# Designing a nanobody against a Runella rhodanese-like protein

Target, a rhodanese-like domain-containing protein from Runella (possibly one domain of it): MKNSLFLLGFIFGLGACSSGQKAQTIDAKTFQNLIDTLPDEVVVDVRTGPELVGGVIPQAIHMDYNGPDFEKQIAKLDKNKPVLVYCATGGRSASAGELLLEKGFKKVYNLDGGLNGWRAAGYSTAIVAQ

Starting nanobody (VHH): QVQLQESGGGLVQAGDSLRLSCAASGRSFRIPLMGWFRQAPGKEREFVAASDSHDYYADSVKGRFTISRNNAKNTVYLQMNSLKPEDTAVYYCVALVYDKDSSPRSRISYVYWGQGTQVTVSS

Predicted starting complex, target first:
């Protein structure tokens, strides 16, 4: 049965990376693991400014998806480096992820359930007081 | 680092007005957001108003409170009109600050809080 390699059609589906690209939506465990293991990733919180006051995923940077400067902000990121995006519930960050892929970013990950899911899964957030 | 100093609190009667001020000092970086939270006795700290490229208000204060900023002085103001006994709380200034040494990739957002100023509204 020399055709078993041809029948692994899931490779063809994965190889269709240019059509309808969507950010890979991943759970909190995988999101934390990528933060811990990737050497050069960026974590982006795409919520509004007031939403940040209650906490952020550690080491996140802020780029409000609904803000007037979002596209200018993402243009400054290195498109060859992984981008991990999240919002409160995952909706805005899914849209942000699609825009990032459209702009040529190669590896974009969306946090399933956003910060709400992150907390429900027991992962911590950071609030820095001076 | 950044320090926040509130002023303008006090004891007033229902229907009166107060104007709170909060000045940020220390190493000067971008301060994209400044705002106000409040905490009444026995209650959790709650959002009141904040300003970045937009102004944000809690529903309970819309139409009565106005936030404004003087960016040259790194100062935020809260004009509080038509005060009610329910507005009695300690009012805390908050600032979201980016470190000047951060690159876009490692831009770190910090949340700084002021010491708080008491507002008491007697009926």
């Amino acid at each position: 049965m020399k055709n078993s390699l041809f029948l692994l059609g899931f490779i063809f589906g994965l190889g269709a990376c240019s059509s309808g690209q969507k950010a890979q939506t991943i759970d909190a465990k995988t999101f934390q693991n990528l933060i811990d293991t990737l050497p050069d990733e960026v974590v982006v919180d795409v919520r509004t400014g007031p939403e940040l006051v209650g906490g952020v995923i550690p080491q996140a940077i802020h780029m409000d998806y609904n803000g007037p400067d979002f596209e200018k902000q993402i243009a400054k990121l290195d498109k060859n480096k992984p981008v991990l995006v999240y919002c409160a519930t995952g909706g805005r960050s899914a849209s942000a992820g699609e825009l990032l892929l459209e702009k040529g970013f190669k590896k974009v990950y969306n946090l399933d359930g956003g910060l709400n899911g992150w907390r429900a899964a027991g992962y911590s957030t950071a609030i820095v007081a001076q | 680092q950044v320090q926040l100093q509130e002023s303008g609190g006090g004891l007033v009667q229902a229907g009166d007005s107060l104007r709170l001020s909060c000045a940020a000092s220390g190493r000067s970086f971008r301060i994209p957001l400044m705002g106000w939270f409040r905490q009444a006795p026995g209650k959790e700290r709650e959002f009141v108003a904040a300003s970045d490229s937009h102004d944000y208000y809690a529903d309970s204060v819309k139409g009565r409170f106005t936030i404004s900023r003087n960016n040259a002085k790194n100062t935020v103001y809260l004009q509080m009109n038509s005060l009610k006994p329910e507005d009695t709380a300690v009012y805390y200034c908050v600032a979201l600050v980016y470190d000047k040494d951060s690159s876009p990739r490692s831009r770190i957002s910090y949340v700084y809080w002021g010491q708080g100023t008491q507002v008491t509204v007697s009926s």

Both chains are numbered sequentially, without an antibody numbering scheme. The site centers on the target's helical G49, P50, L52 and V53. The binder initially covers P50 with L33, F47 and Y56, and V53 with F37, V94, V111 and W113. Its CDR3 also reaches the target's I61–H62 strand, while CDR2 meets the loop at P68.

All structures and binding effects here are computed; none is measured. Each variant is built on, and compared with, the best design so far, called the working design.

## 1. P104A + Y112D

Q: In the binder's CDR3, P104 has no steady contact and Y112 grazes target V128 and Q130. Does P104A + Y112D weaken predicted binding?

A: No, it strengthens it, and both changes are kept. A104 brushes target I61, while D112 makes no steady contact. Binder L96 now packs on target V53, S106 forms a backbone hydrogen bond with target H62, and R107 hydrogen-bonds to target Q59. Losing the rigid proline may let the loop settle against the strand, though neither change is tested alone.

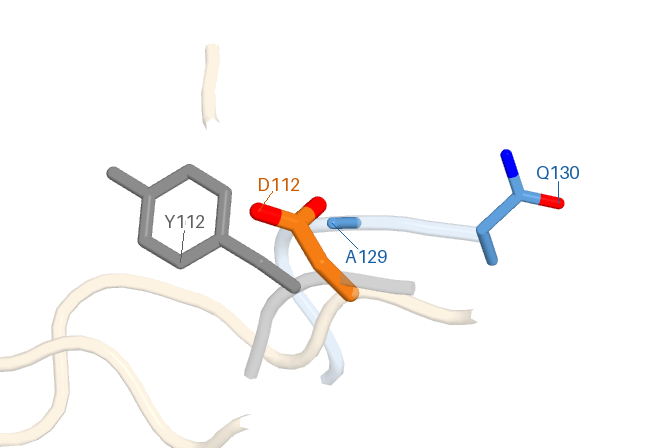
Y112D near target A129 and Q130, with the old side chain gray, the new one orange and target residues blue. Dashes in these pictures mark polar contacts in a single prediction; a bond that most other predictions lack is treated as absent in the text.

## 2. L96F + Y110F + V111S

Q: Binder L96 rests on target L52 and V53, Y110 on target A129, and V111 on target V53 and I127. If I drop L96F + Y110F + V111S, do I miss a better binder?

A: No, drop it; predicted binding declines sharply. The variant cannot be placed reliably on the target. A bulky ring at 96 could crowd the helix, and serine at 111 could leave it less covered, but these effects cannot be separated.

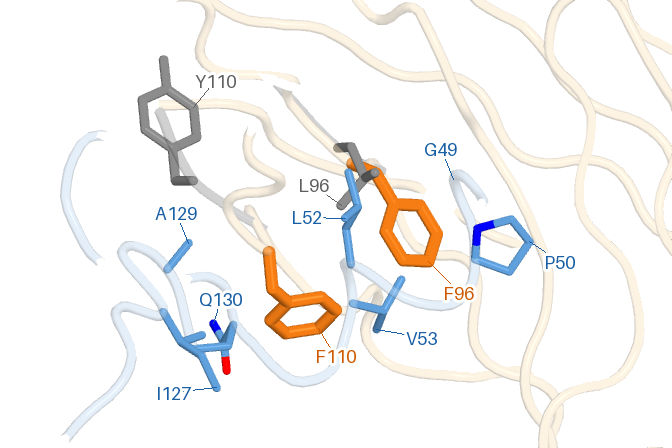
L96F and Y110F, overlaid on the working design's pose, near target L52, V53, I127 and A129.

## 3. H54R

Q: In CDR2, binder H54 lies against target G67 and P68. Can I order H54R without worrying about losing binding?

A: Yes, binding is predicted to improve, and R54 joins the working design. It forms a salt bridge with target D64, packs on target N66 and hydrogen-bonds to that residue's backbone. Arginine's reach and positive charge probably suit this acidic, polar loop better than histidine does.

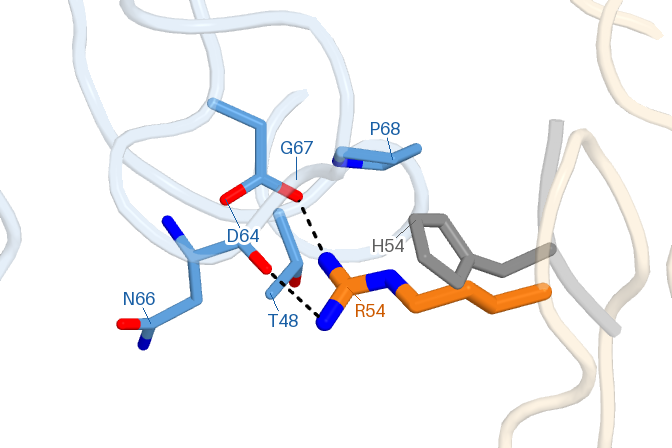
H54R beside target D64, N66, G67 and P68.

## 4. D52Q

Q: Binder D52, in CDR2, only skims target G49. Does D52Q weaken predicted binding?

A: Yes, it does, so D52 stays. Q52 lightly touches target G49 and H62. Binder Y56 gains a hydrogen bond to target D64, but R54 loses its bond to the target's N66 backbone. Aspartate may help arrange CDR2 despite its minimal contact.

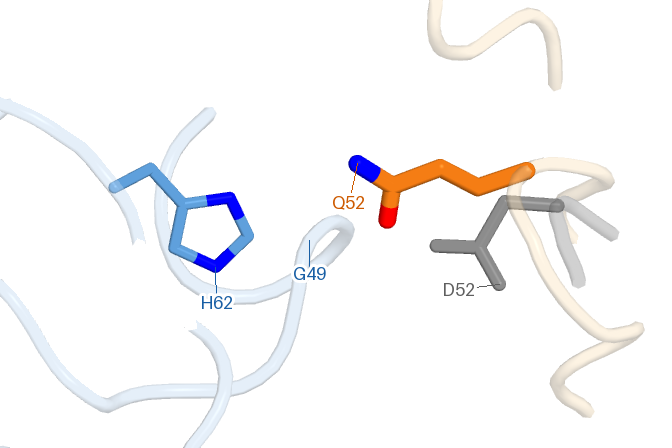
D52Q near target G49 and H62.

## 5. S109Y

Q: Binder S109, in CDR3, grazes target V128. I'm tempted to drop S109Y. Would that mean missing a better binder?

A: No, it is predicted to bind about the same, so S109 stays. Y109 packs on target H62, but binder Y98 loses its hydrogen bond there, and L96 and I108 lose contact with target V53 and L52, respectively. Binder R105 also approaches the like-charged target K81. The gains and losses seem to cancel.

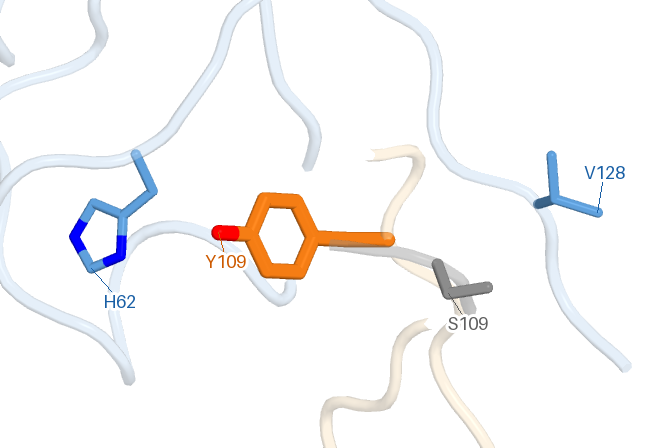
S109Y with target H62 and V128.

## 6. D52G + S53R

Q: Binder D52 and S53 make only glancing contact with target G49 and P68, respectively. Can I order D52G + S53R without risking binding?

A: No, predicted binding drops steeply, and the pair is discarded. No dependable pose emerges, so contacts offer no explanation. Glycine might loosen CDR2, or a second arginine might fit poorly beside R54.

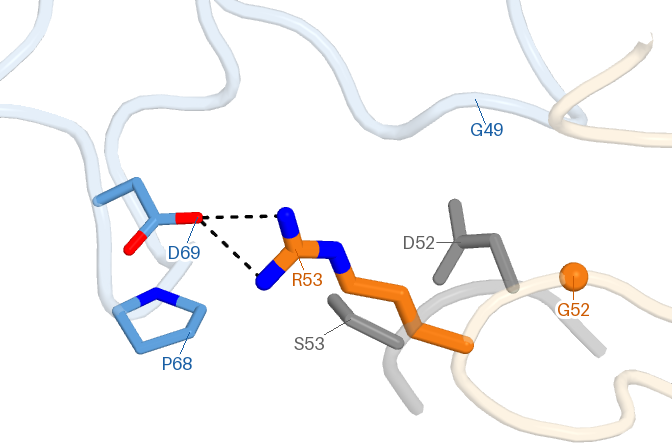
D52G and S53R near target G49, P68 and D69.

## 7. A104V + R105G

Q: Binder A104 and R105 each brush target I61. Does A104V + R105G weaken predicted binding?

A: No, it strengthens it, and both changes carry forward. V104 just reaches target L77, G105 has no steady contact, and binder I108 gains packing on target V56. Removing a positive charge that sat near target K81 in some earlier models may help, as may glycine's flexibility, but neither change is isolated.

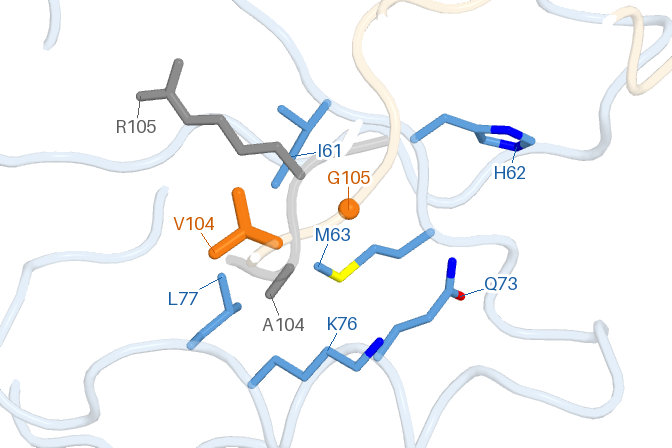
A104V and R105G near target I61, H62, K76 and L77.

## 8. D52R + Y56S + L96G

Q: Binder D52 skims target G49, Y56 packs on target T48 and P50, and L96 on target L52. Would dropping D52R + Y56S + L96G mean missing a better binder?

A: No, drop it; computed binding is far weaker, with no trustworthy pose. The variant strips two large side chains from the target's helix and reverses a charge in CDR2. Any of these could be responsible.

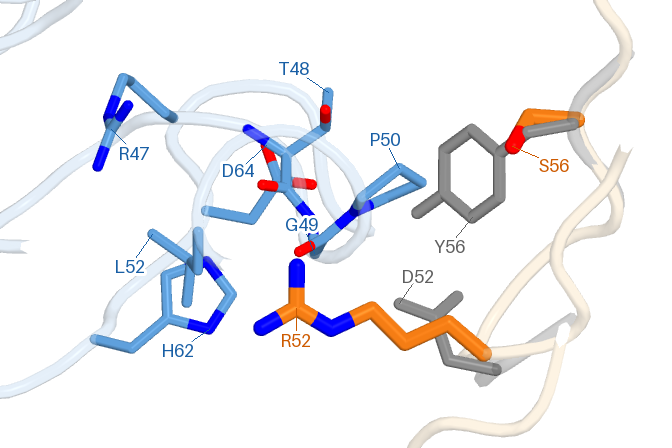
Y56S and D52R, overlaid on the working design's pose, near target T48, G49, P50 and D64.

## 9. S53Y + R54S + Y56N

Q: Binder S53 grazes target P68, R54 bonds to target D64 and N66, and Y56 covers target T48 and P50. Can I safely order S53Y + R54S + Y56N?

A: No, binding is expected to fall a long way, so none is kept. Y53 hydrogen-bonds to target D64 and packs along D64, G67 and P68, and binder Y110 gains target Q130. However, S54 has no steady contact and N56 scarcely reaches target P50. The new contacts apparently cannot replace the salt bridge and aromatic packing together.

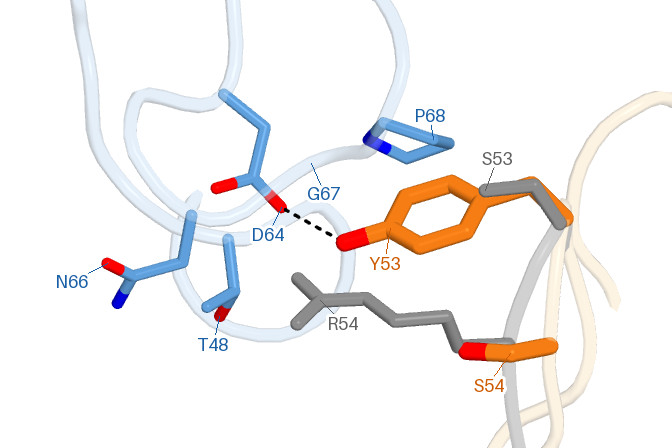
S53Y and R54S beside target D64, N66, G67 and P68.

## 10. R54L + V104Y

Q: Binder R54 bonds to target D64 and N66, while V104 lightly touches target L77. Does R54L + V104Y weaken predicted binding?

A: Yes, it does, and the working design stands. Y104 packs on target V42 and L77, but L54 merely brushes target P68. Leucine can form neither of arginine's polar bonds, which is the likelier cause, though the tyrosine may contribute.

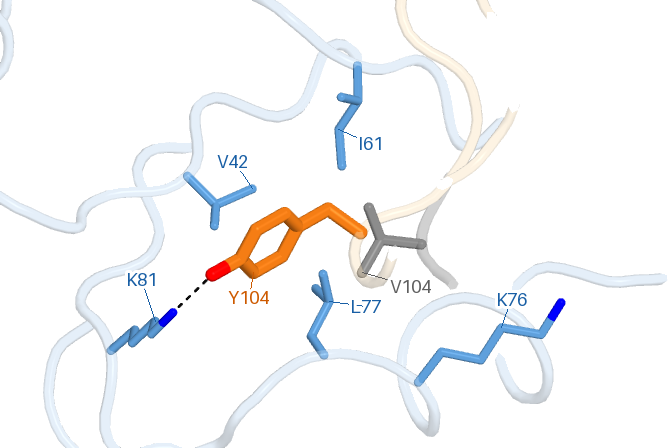
V104Y among target V42, I61, K76 and L77.

## 11. V97E + D101I + V104A

Q: In CDR3, binder V97 and D101 have no steady contacts, and V104 grazes target L77. I'm tempted to drop V97E + D101I + V104A. Would I miss a better binder?

A: Yes, keep it; predicted binding improves, and this becomes the working design. A104 packs on target K76 and L77, I101 brushes target I61, and E97 makes no steady contact. Binder Y98 takes over from L96 on target L52, while I108 leaves target V56. Alanine may let the loop sit closer, and isoleucine may suit the nonpolar I61, but no single change can be credited.

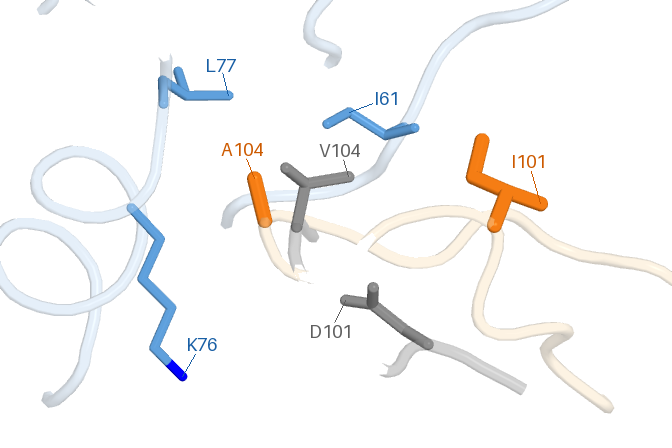
V104A and D101I near target I61, K76 and L77.

## 12. D55T + Y98L + D112Y

Q: Binder D55 has no steady contact, Y98 packs on target L52 and H62 and hydrogen-bonds to H62, and D112 skims target Q130. Can I order D55T + Y98L + D112Y without losing binding?

A: Yes, predicted binding holds steady, though without a gain nothing is adopted. T55 and L98 lack steady contacts, while Y112 packs on target Q130. Binder L96 regains target L52, and A104 and R107 hydrogen-bond to target Q73 and Q59, respectively. These contacts may offset the loss of Y98.

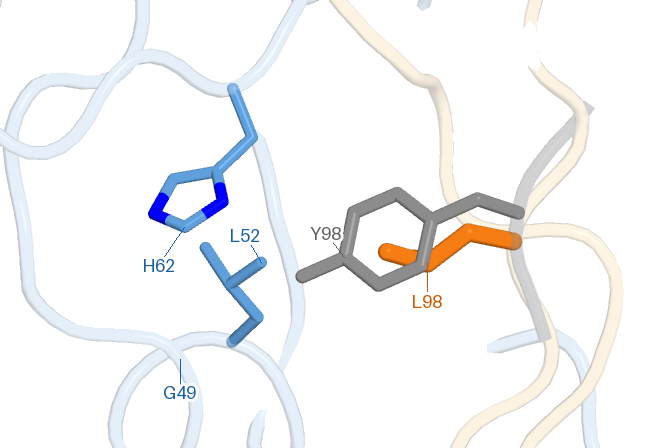
Y98L near target G49, L52 and H62.

## 13. S103G + Y110G

Q: Binder S103 just touches target K76, and Y110 just touches target V128. Does S103G + Y110G weaken predicted binding?

A: No, it looks unaffected, and the working design stays. Both glycines keep those faint contacts. Binder L96 replaces Y98 on target L52, and I108 gains target I127. Even the large ring at 110 seems to contribute little here.

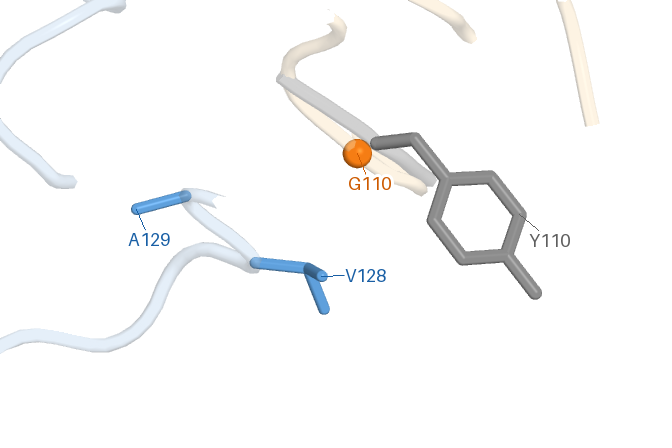
Y110G near target V128 and A129.

## 14. P32N + Y98L + S103G

Q: Binder P32, in CDR1, has no steady contact, Y98 engages target L52 and H62, and S103 grazes target K76. Would dropping P32N + Y98L + S103G mean missing a better binder?

A: No, modelled binding is about the same, so it is set aside. N32 and L98 make no steady contact, and G103 brushes target Q73 and K76. Binder L96 shifts from target V53 to L52, I108 gains target V56, and A104 loses target K76. Again, neighbors seem able to cover for Y98.

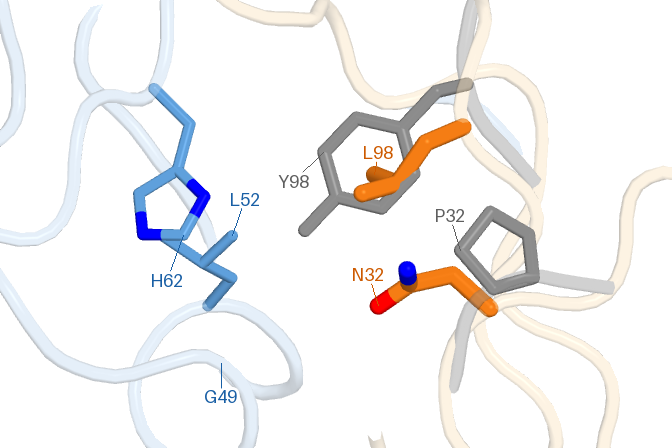
Y98L and P32N, shown with target G49, L52 and H62.

## 15. S28T + I108V

Q: Binder S28, in CDR1, has no steady contact, and I108 packs on target L52. Can I order S28T + I108V without worrying about losing binding?

A: Yes, binding is predicted to hold level, and the working design is unchanged. T28 also lacks steady contact. V108 packs on target L52 and V128, while binder Y98 loses target L52. Either branched nonpolar side chain appears adequate at 108.

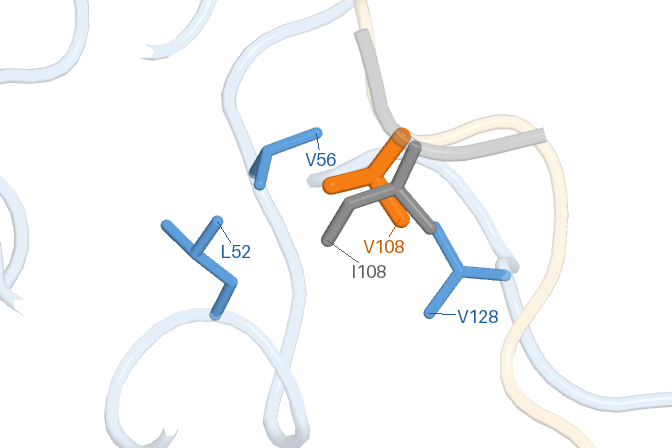
I108V among target L52, V56 and V128.

## The final design and what this target favors

The best design is variant 11, which differs from the start by H54R + V97E + D101I + P104A + R105G + Y112D. Its predicted binding is far better than the start's, with moderate confidence in the modelled interface.

Final sequence: QVQLQESGGGLVQAGDSLRLSCAASGRSFRIPLMGWFRQAPGKEREFVAASDSRDYYADSVKGRFTISRNNAKNTVYLQMNSLKPEDTAVYYCVALEYDKISSAGSRISYVDWGQGTQVTVSS

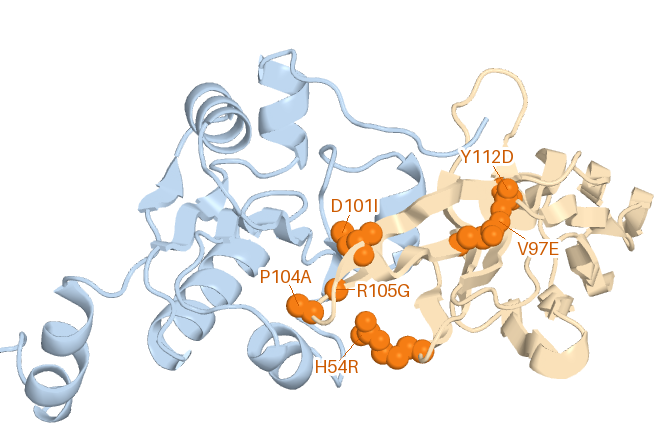
The whole final complex, with the target pale blue, the binder pale orange and side chains that differ from the start as orange spheres.

The predictions favor nonpolar cover on the target's helix. Binder L33, F47, A50 and Y56 surround target P50, and F37, V94, L96, V111 and W113 surround target V53, though most of these are never varied. The target's D64–N66 loop favors arginine at binder 54, the only improvement traced to a single change.

In CDR3, the predictions favor a backbone hydrogen bond from binder S106 to target H62, a small residue at 104 against target K76 and L77, glycine at 105, and a branched nonpolar residue at 108 on target L52. The tyrosines at binder 98 and 110 appear replaceable in the combinations tried.

Avoid replacing binder D52, R54, Y56 or L96, and be wary of a polar residue at 111. Every variant that does so is predicted to bind worse, although only D52Q shows this on its own.